Interviewer: The target is an SRPBCC family protein from Streptomyces.

Target sequence: MAQTSDNRIAVESLLDYTALPAPTLIARAEAVFVTVADVDDLGLWLNELGGTVHRTSAGDGLELWTLLTLTPPSRRRGRVPVRVSVPVPAGELVMDYIRAAVAA

Starting binder: MIKKFRVYLSEDFYYIAEVDFDNETAKVYDQNGNEVKILSAEIKPLDVLHKLVKIKFEGEKYVLFVQFDPDEDDELQKHLIFKIN

Backbone model:
Amino acid sequence: MAQTSDNRIAVESLLDYTALPAPTLIARAEAVFVTVADVDDLGLWLNELGGTVHRTSAGDGLELWTLLTLTPPSRRRGRVPVRVSVPVPAGELVMDYIRAAVAA
Amino acid sequence: MIKKFRVYLSEDFYYIAEVDFDNETAKVYDQNGNEVKILSAEIKPLDVLHKLVKIKFEGEKYVLFVQFDPDEDDELQKHLIFKIN
């Protein structure tokens, strides 16, 4: 519970100064999980924090795209793992910089 | 556990989907509280926190992408909605 609260605070602090979209957010001890509205919003997280994008088939012409990333280093805290997820329709045009981050 | 989701067709027009994740069933209600007949409902887990809730009703297929924490009692605002053509 204390680690979960620390993780939530770390990510909420990040959101206060970056304006990253986080319409849903669940903090857990192992990571903070964010779901965004579309792949372009996942791209904002990628541009800010870097990381790698993983794709999983979700059926019905949908894929789940998940960015695995970390909060920035800080003097008082280690980096917190962040997973940013979005369902993406098959065949949706995705900007090149986002596609370049997709793991093979 | 039962969670409710607003399924918007437009800014002012929505249904309420009442999803029972334990029994893997769903009910749909209009804005007046009247139950709407559904053709099918399916819950598909994707990962530790994410599920798809697929509901067919009114000649359309709706997919709710739900960020779900089984330990959390909060029932709202943890989903995205996709209408599948």

Designer: Every structure and binding outcome here comes from computation, and none is measured.

Interviewer: The first candidate changes the binder's phenylalanine 65 to methionine, in strand 6. The starting design has no reliable placement on the target, so the old contacts are unknown. True or false: this is predicted to outperform it.

Designer: False, it is predicted to underperform. Its placement is also uncertain, so contacts offer no explanation.

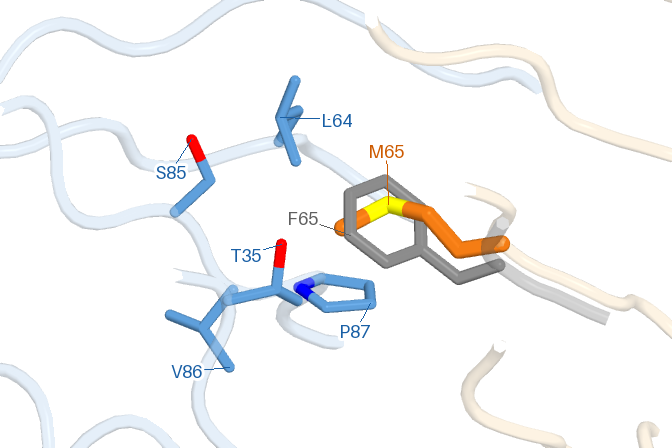
Phenylalanine 65 to methionine, with the old side chain in gray, the new in orange, and target residues including Thr35, Leu64 and Pro87 in blue. In every panel, a dashed line is a polar contact in that particular model; a bond that most other predictions lack is treated as absent in the text.

Interviewer: Is predicted binding gained or reduced with leucine 52 to tyrosine, in strand 5?

Designer: Reduced. Tyrosine is bulkier and more polar, but without a trustworthy complex I can't say whether either matters.

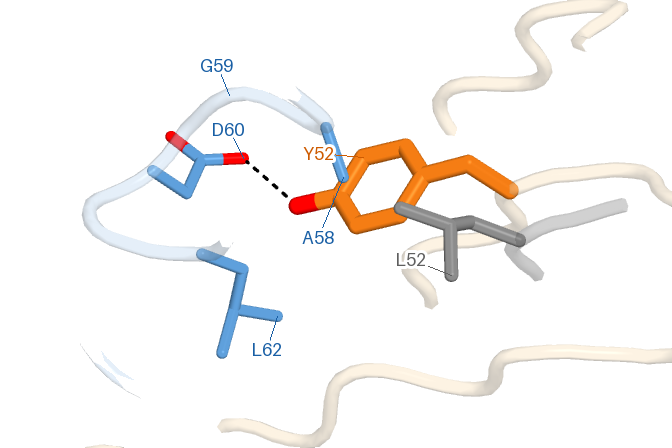
Leucine 52 to tyrosine, with target Ala58, Asp60 and Leu62.

Interviewer: Say we combine phenylalanine 65 to methionine, glutamine 67 to glutamate and leucine 80 to alanine, across strands 6 and 7. Gain, loss, or no real change?

Designer: A predicted loss, still with no settled position. Methionine already does worse alone, so this says little about the other changes.

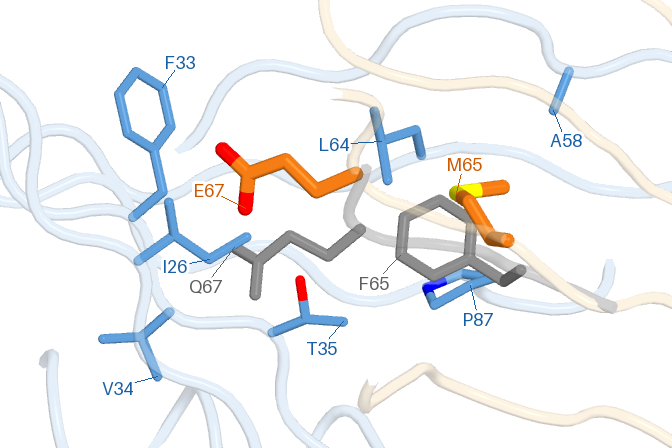
Glutamine 67 to glutamate and phenylalanine 65 to methionine, with target Ile26, Thr35 and Leu64.

Interviewer: How would you describe the impact of leucine 46 to methionine, in a loop, with glutamine 67 to arginine and leucine 80 to tyrosine?

Designer: Negative, the prediction suggests. The docking stays unresolved, and no single change can be blamed.

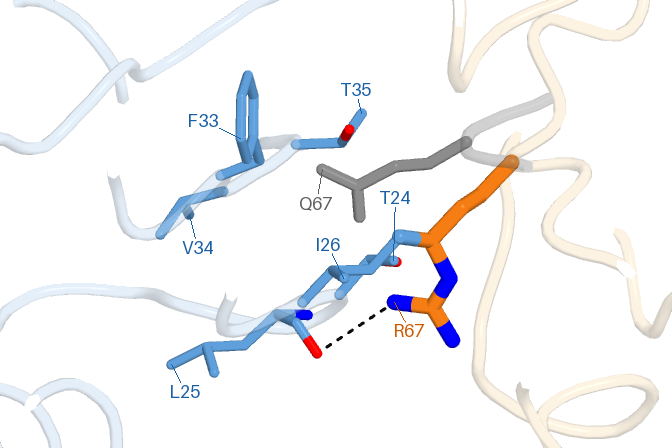
Glutamine 67 to arginine, with target Thr24, Ile26 and Thr35.

Interviewer: Would phenylalanine 65 to histidine likely compromise the binder's hold?

Designer: Yes, a weaker hold is predicted. Histidine keeps a ring but is smaller and more polar, though no dependable contacts tie that to the result.

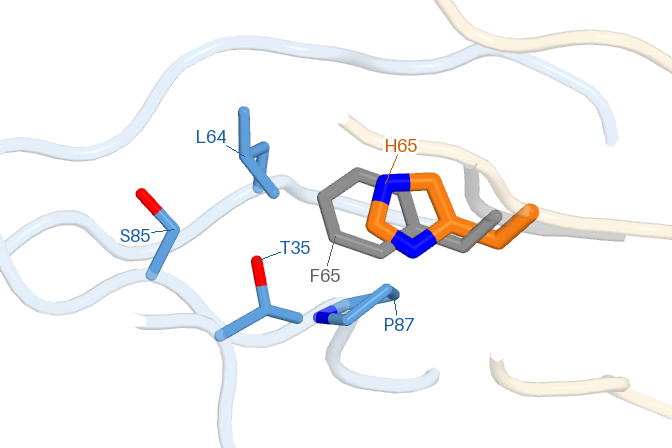
Phenylalanine 65 to histidine, with target Thr35, Leu64 and Pro87.

Interviewer: With glutamine 77 to methionine, in a loop, is the binder expected to bind less or more avidly?

Designer: About equally avidly, as modelled. Removing this polar amide leaves the placement unclear, and the starting design remains the incumbent.

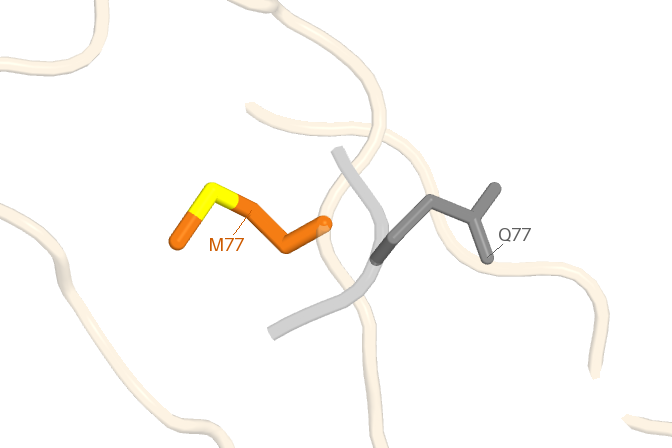
Glutamine 77 to methionine, with no target residue near enough to draw.

Interviewer: True or false: phenylalanine 65 to leucine is predicted to beat the incumbent.

Designer: False, they roughly tie. Leucine may stand in for the ring better than flexible methionine or polar histidine, but there is no firm structure to confirm it.

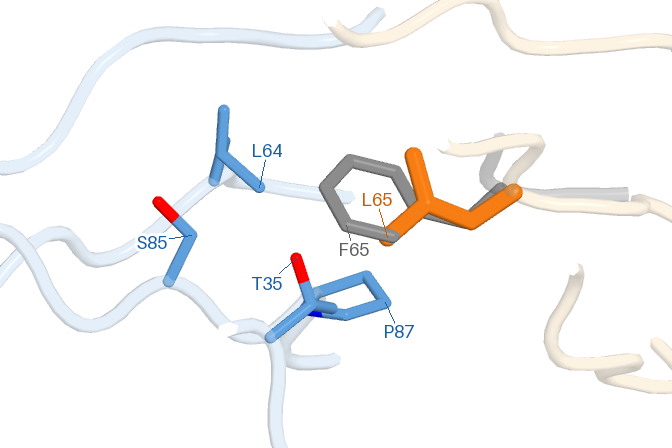
Phenylalanine 65 to leucine, with target Thr35, Leu64 and Pro87.

Interviewer: Next come lysine 44 to glutamate in strand 4, valine 48 to proline in a loop, and leucine 52 to proline. Is binding gained or reduced?

Designer: Reduced, by prediction, with the arrangement still in doubt. Proline lacks the backbone NH that strands use for pairing, so it might disturb strand 5, but that change isn't isolated.

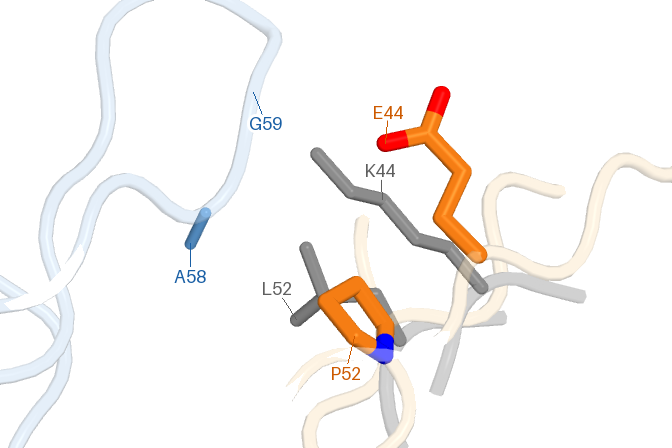
Lysine 44 to glutamate and leucine 52 to proline, with target Ala58 and Gly59.

Interviewer: Say we engineer histidine 79 to serine into a loop. Gain, loss, or no real change?

Designer: No real change is predicted. Losing the ring does nothing to settle where the binder sits.

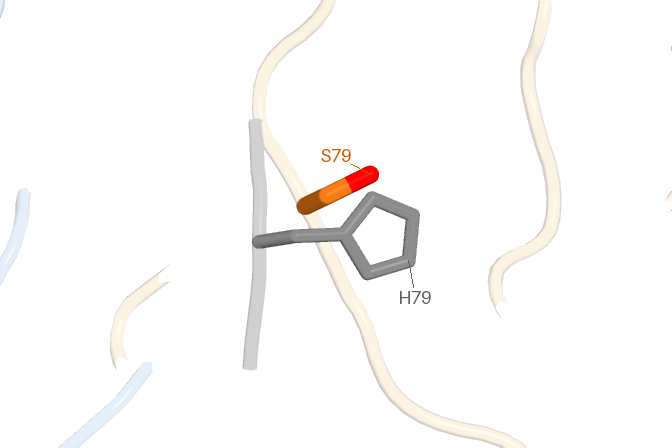
Histidine 79 to serine, with no target residue within drawing range.

Interviewer: What is the impact of phenylalanine 65 to tryptophan?

Designer: Most likely negative in the model, again without a clear placement. Since leucine is tolerated, I tentatively infer that size and shape matter more here than aromaticity.

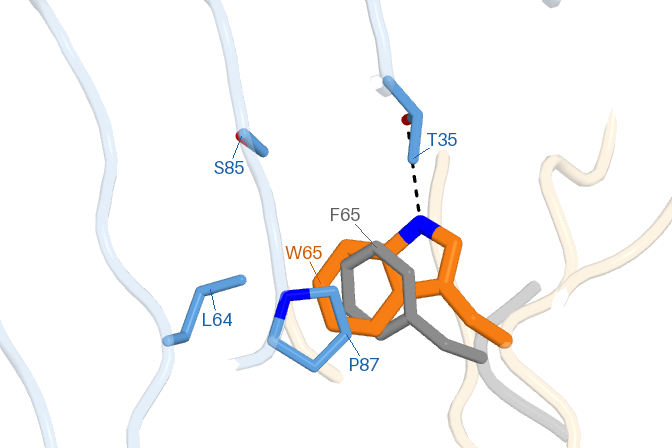
Phenylalanine 65 to tryptophan, with target Thr35, Leu64 and Pro87.

Interviewer: Would lysine 44 to glutamate, with the loop changes leucine 76 to phenylalanine and isoleucine 84 to valine, compromise the hold?

Designer: Unlikely; it is predicted to tighten, and this becomes the incumbent, carrying all three changes. The binder now takes a defined position, with its Val84 against target Asp60. Its Glu44 and Phe76 make no lasting contact with the target. They could act indirectly, so valine can't take sole credit.

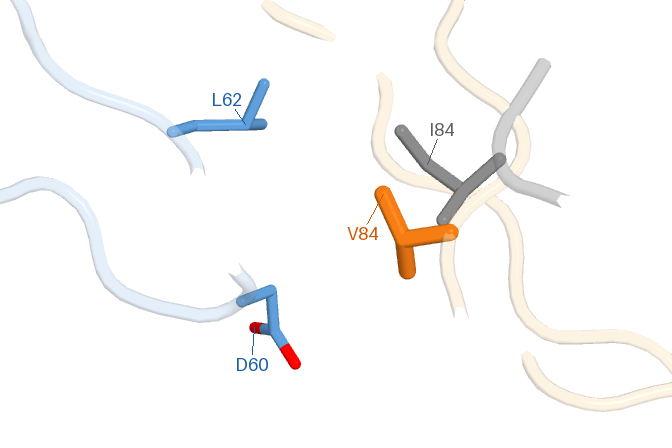
Isoleucine 84 to valine, with target Asp60 and Leu62.

Interviewer: Now take lysine 54 to isoleucine, valine 63 to methionine and phenylalanine 65 to arginine. In the incumbent, Lys54 forms a salt bridge with target Asp60, Val63 touches target Leu62, and Phe65 lies against target Thr35, Leu64 and Pro87. Less or more avid?

Designer: Far less avid, in the prediction, and the defined placement disappears. Isoleucine can't pair with an acid, and arginine brings charge to a largely nonpolar patch. Both are plausible costs, but neither is separated from the longer side chain at 63.

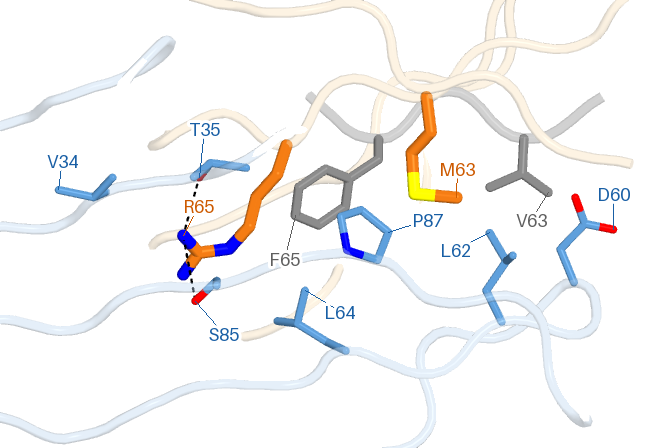
Phenylalanine 65 to arginine and valine 63 to methionine, with target Thr35, Leu62, Leu64 and Pro87.

Interviewer: The binder's loop residue Leu49 rests against target Ile26, Arg28 and Phe33. True or false: leucine 49 to phenylalanine is predicted to outperform the incumbent.

Designer: False, they come out about level, so leucine stays. The ring meets the same residues, suggesting that either hydrophobic side chain covers this patch adequately.

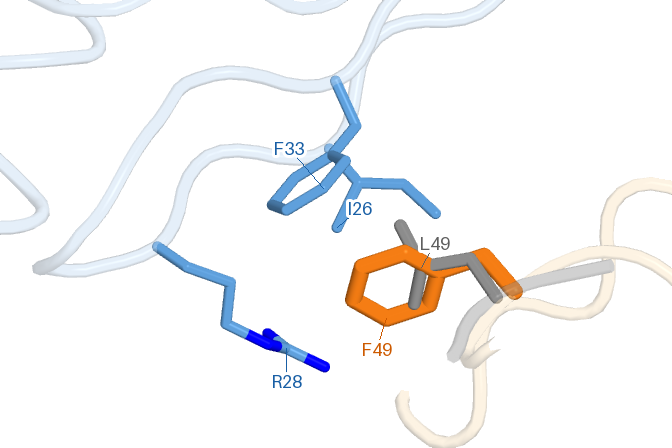
Leucine 49 to phenylalanine, with target Ile26, Arg28 and Phe33.

Interviewer: The binder's Gln67 touches target Thr24 and Ile26 and hydrogen-bonds to Thr35. Is binding gained or reduced with glutamine 67 to proline?

Designer: Gained, by a large predicted margin, and proline is carried forward. It nestles against target Thr24 and Thr35, while the binder's Val63 picks up contact with target Asp60. Despite the lost hydrogen bond, a compact, rigid ring may let the surfaces fit more closely. Proline is usually risky in a strand, so this is probably specific to the site.

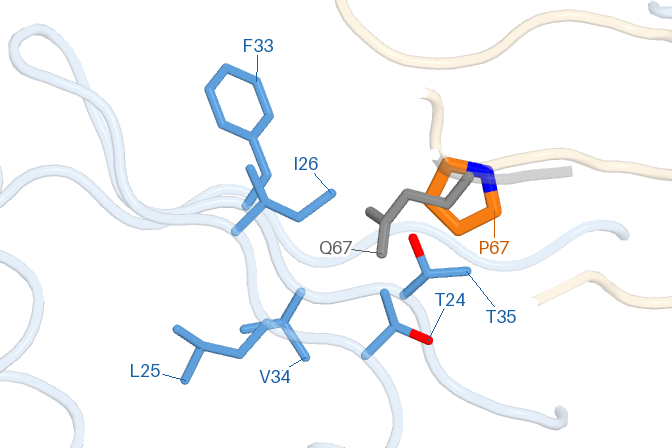
Glutamine 67 to proline, with target Thr24, Ile26 and Thr35.

Interviewer: The binder's Leu80 contacts target Ala37 and Pro87. Say we change leucine 80 to phenylalanine. Gain, loss, or no real change?

Designer: A large predicted gain, giving a new incumbent. Phe80 keeps those partners and reaches target Thr24, Thr35 and Val36, and the binder's Lys78 now touches Thr24 too. The broad, nonpolar ring seems to fill space that leucine leaves open among these small side chains.

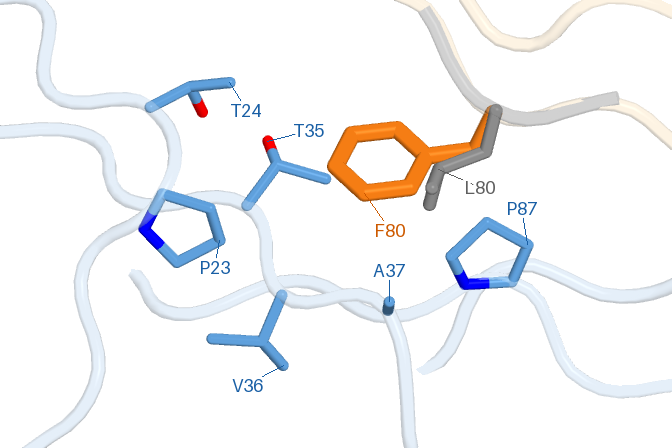
Leucine 80 to phenylalanine, with target Thr24, Thr35, Val36, Ala37 and Pro87.

Interviewer: Consider aspartate 47 to histidine, leucine 49 to aspartate and phenylalanine 80 to tyrosine. The binder's Asp47, in a loop, only grazes target Leu64, Thr66 and Ser85. Leu49 covers target Ile26 and Phe33, and Phe80 sits as you describe. What is the impact?

Designer: Strongly negative, as computed, and the binder can no longer be placed reliably. Aspartate puts a charge against a greasy patch that accepts leucine or phenylalanine. That could be costly, though this candidate can't apportion the blame.

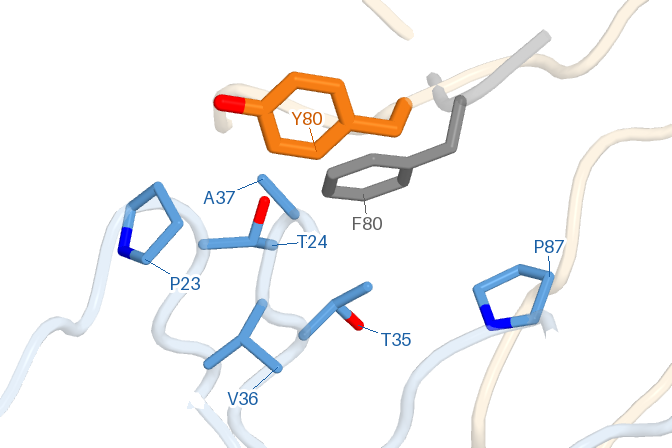
Phenylalanine 80 to tyrosine, with target Thr24, Thr35, Ala37 and Pro87.

Interviewer: Would phenylalanine 80 to tyrosine alone, at that same patch, compromise the hold?

Designer: Yes, severely, according to the prediction. Tyr80 touches only target Pro23 and Ala37. The binder's Lys78 gains a backbone hydrogen bond to target Thr24, but its Val48 loses both a backbone hydrogen bond to target Arg28 and contact with Phe33. Its His50 also loses a hydrogen bond to target Thr35. I infer that the added hydroxyl doesn't fit where phenylalanine sits, displacing the ring and shifting the binder.

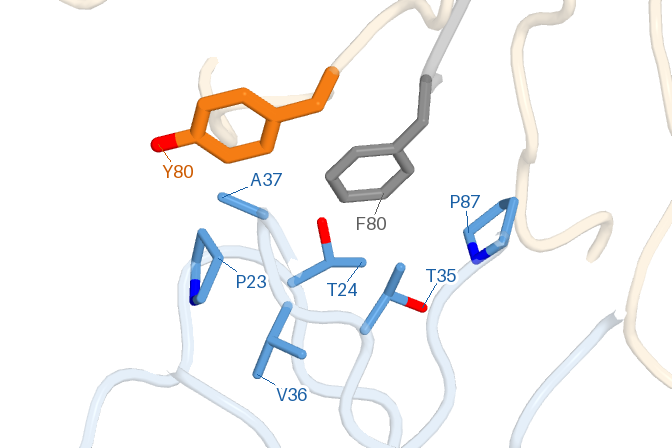
Phenylalanine 80 to tyrosine, with target Pro23, Thr24, Thr35, Ala37 and Pro87.

Interviewer: Which design is best overall?

Designer: The one carrying Glu44, Pro67, Phe76, Phe80 and Val84. It is predicted to bind far better than the start, with a confidently modelled interface.

Final binder: MIKKFRVYLSEDFYYIAEVDFDNETAKVYDQNGNEVKILSAEIEPLDVLHKLVKIKFEGEKYVLFVPFDPDEDDEFQKHFIFKVN

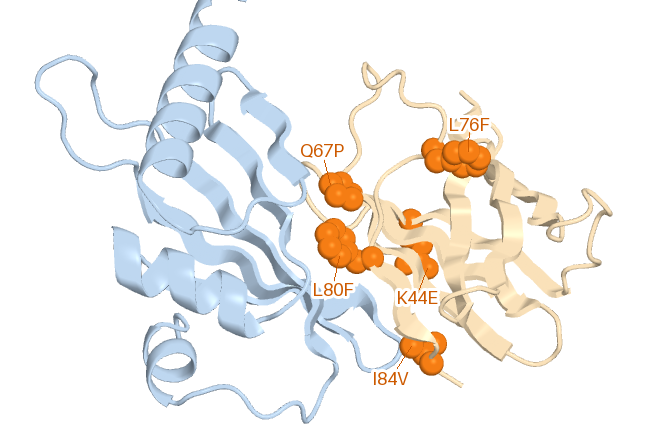
The final complex, with the target in pale blue, the binder in pale orange, and side chains that differ from the start as orange spheres.

Interviewer: What does this target want from a binder?

Designer: The predictions favor nonpolar side chains laid across its strands. The clearest preferences are phenylalanine at binder position 80, reaching from target Thr24 to Pro87, and compact proline at 67, against Thr24. The binder's Phe65 covers target Ala58, Leu62, Leu64 and Pro87, while leucine or phenylalanine at 49 suits target Ile26 and Phe33. Binder Leu46, Leu52, Val63, Phe82 and Val84 extend the packing around target Ala58, Leu62 and Leu64.

Polar contacts complete the modelled interface, though none is tested alone. The binder's Lys54 and Lys61 pair with target Asp60, its His50 hydrogen-bonds to target Thr35, and its Val48 makes a backbone hydrogen bond to target Arg28.

Above all, the predictions argue against tyrosine at 80. They also disfavor methionine, histidine or tryptophan at 65 and tyrosine at 52, though on uncertain structures. Adding charge at 49 or 65 and removing Lys54 look unfavorable too, but that evidence comes only from combined changes.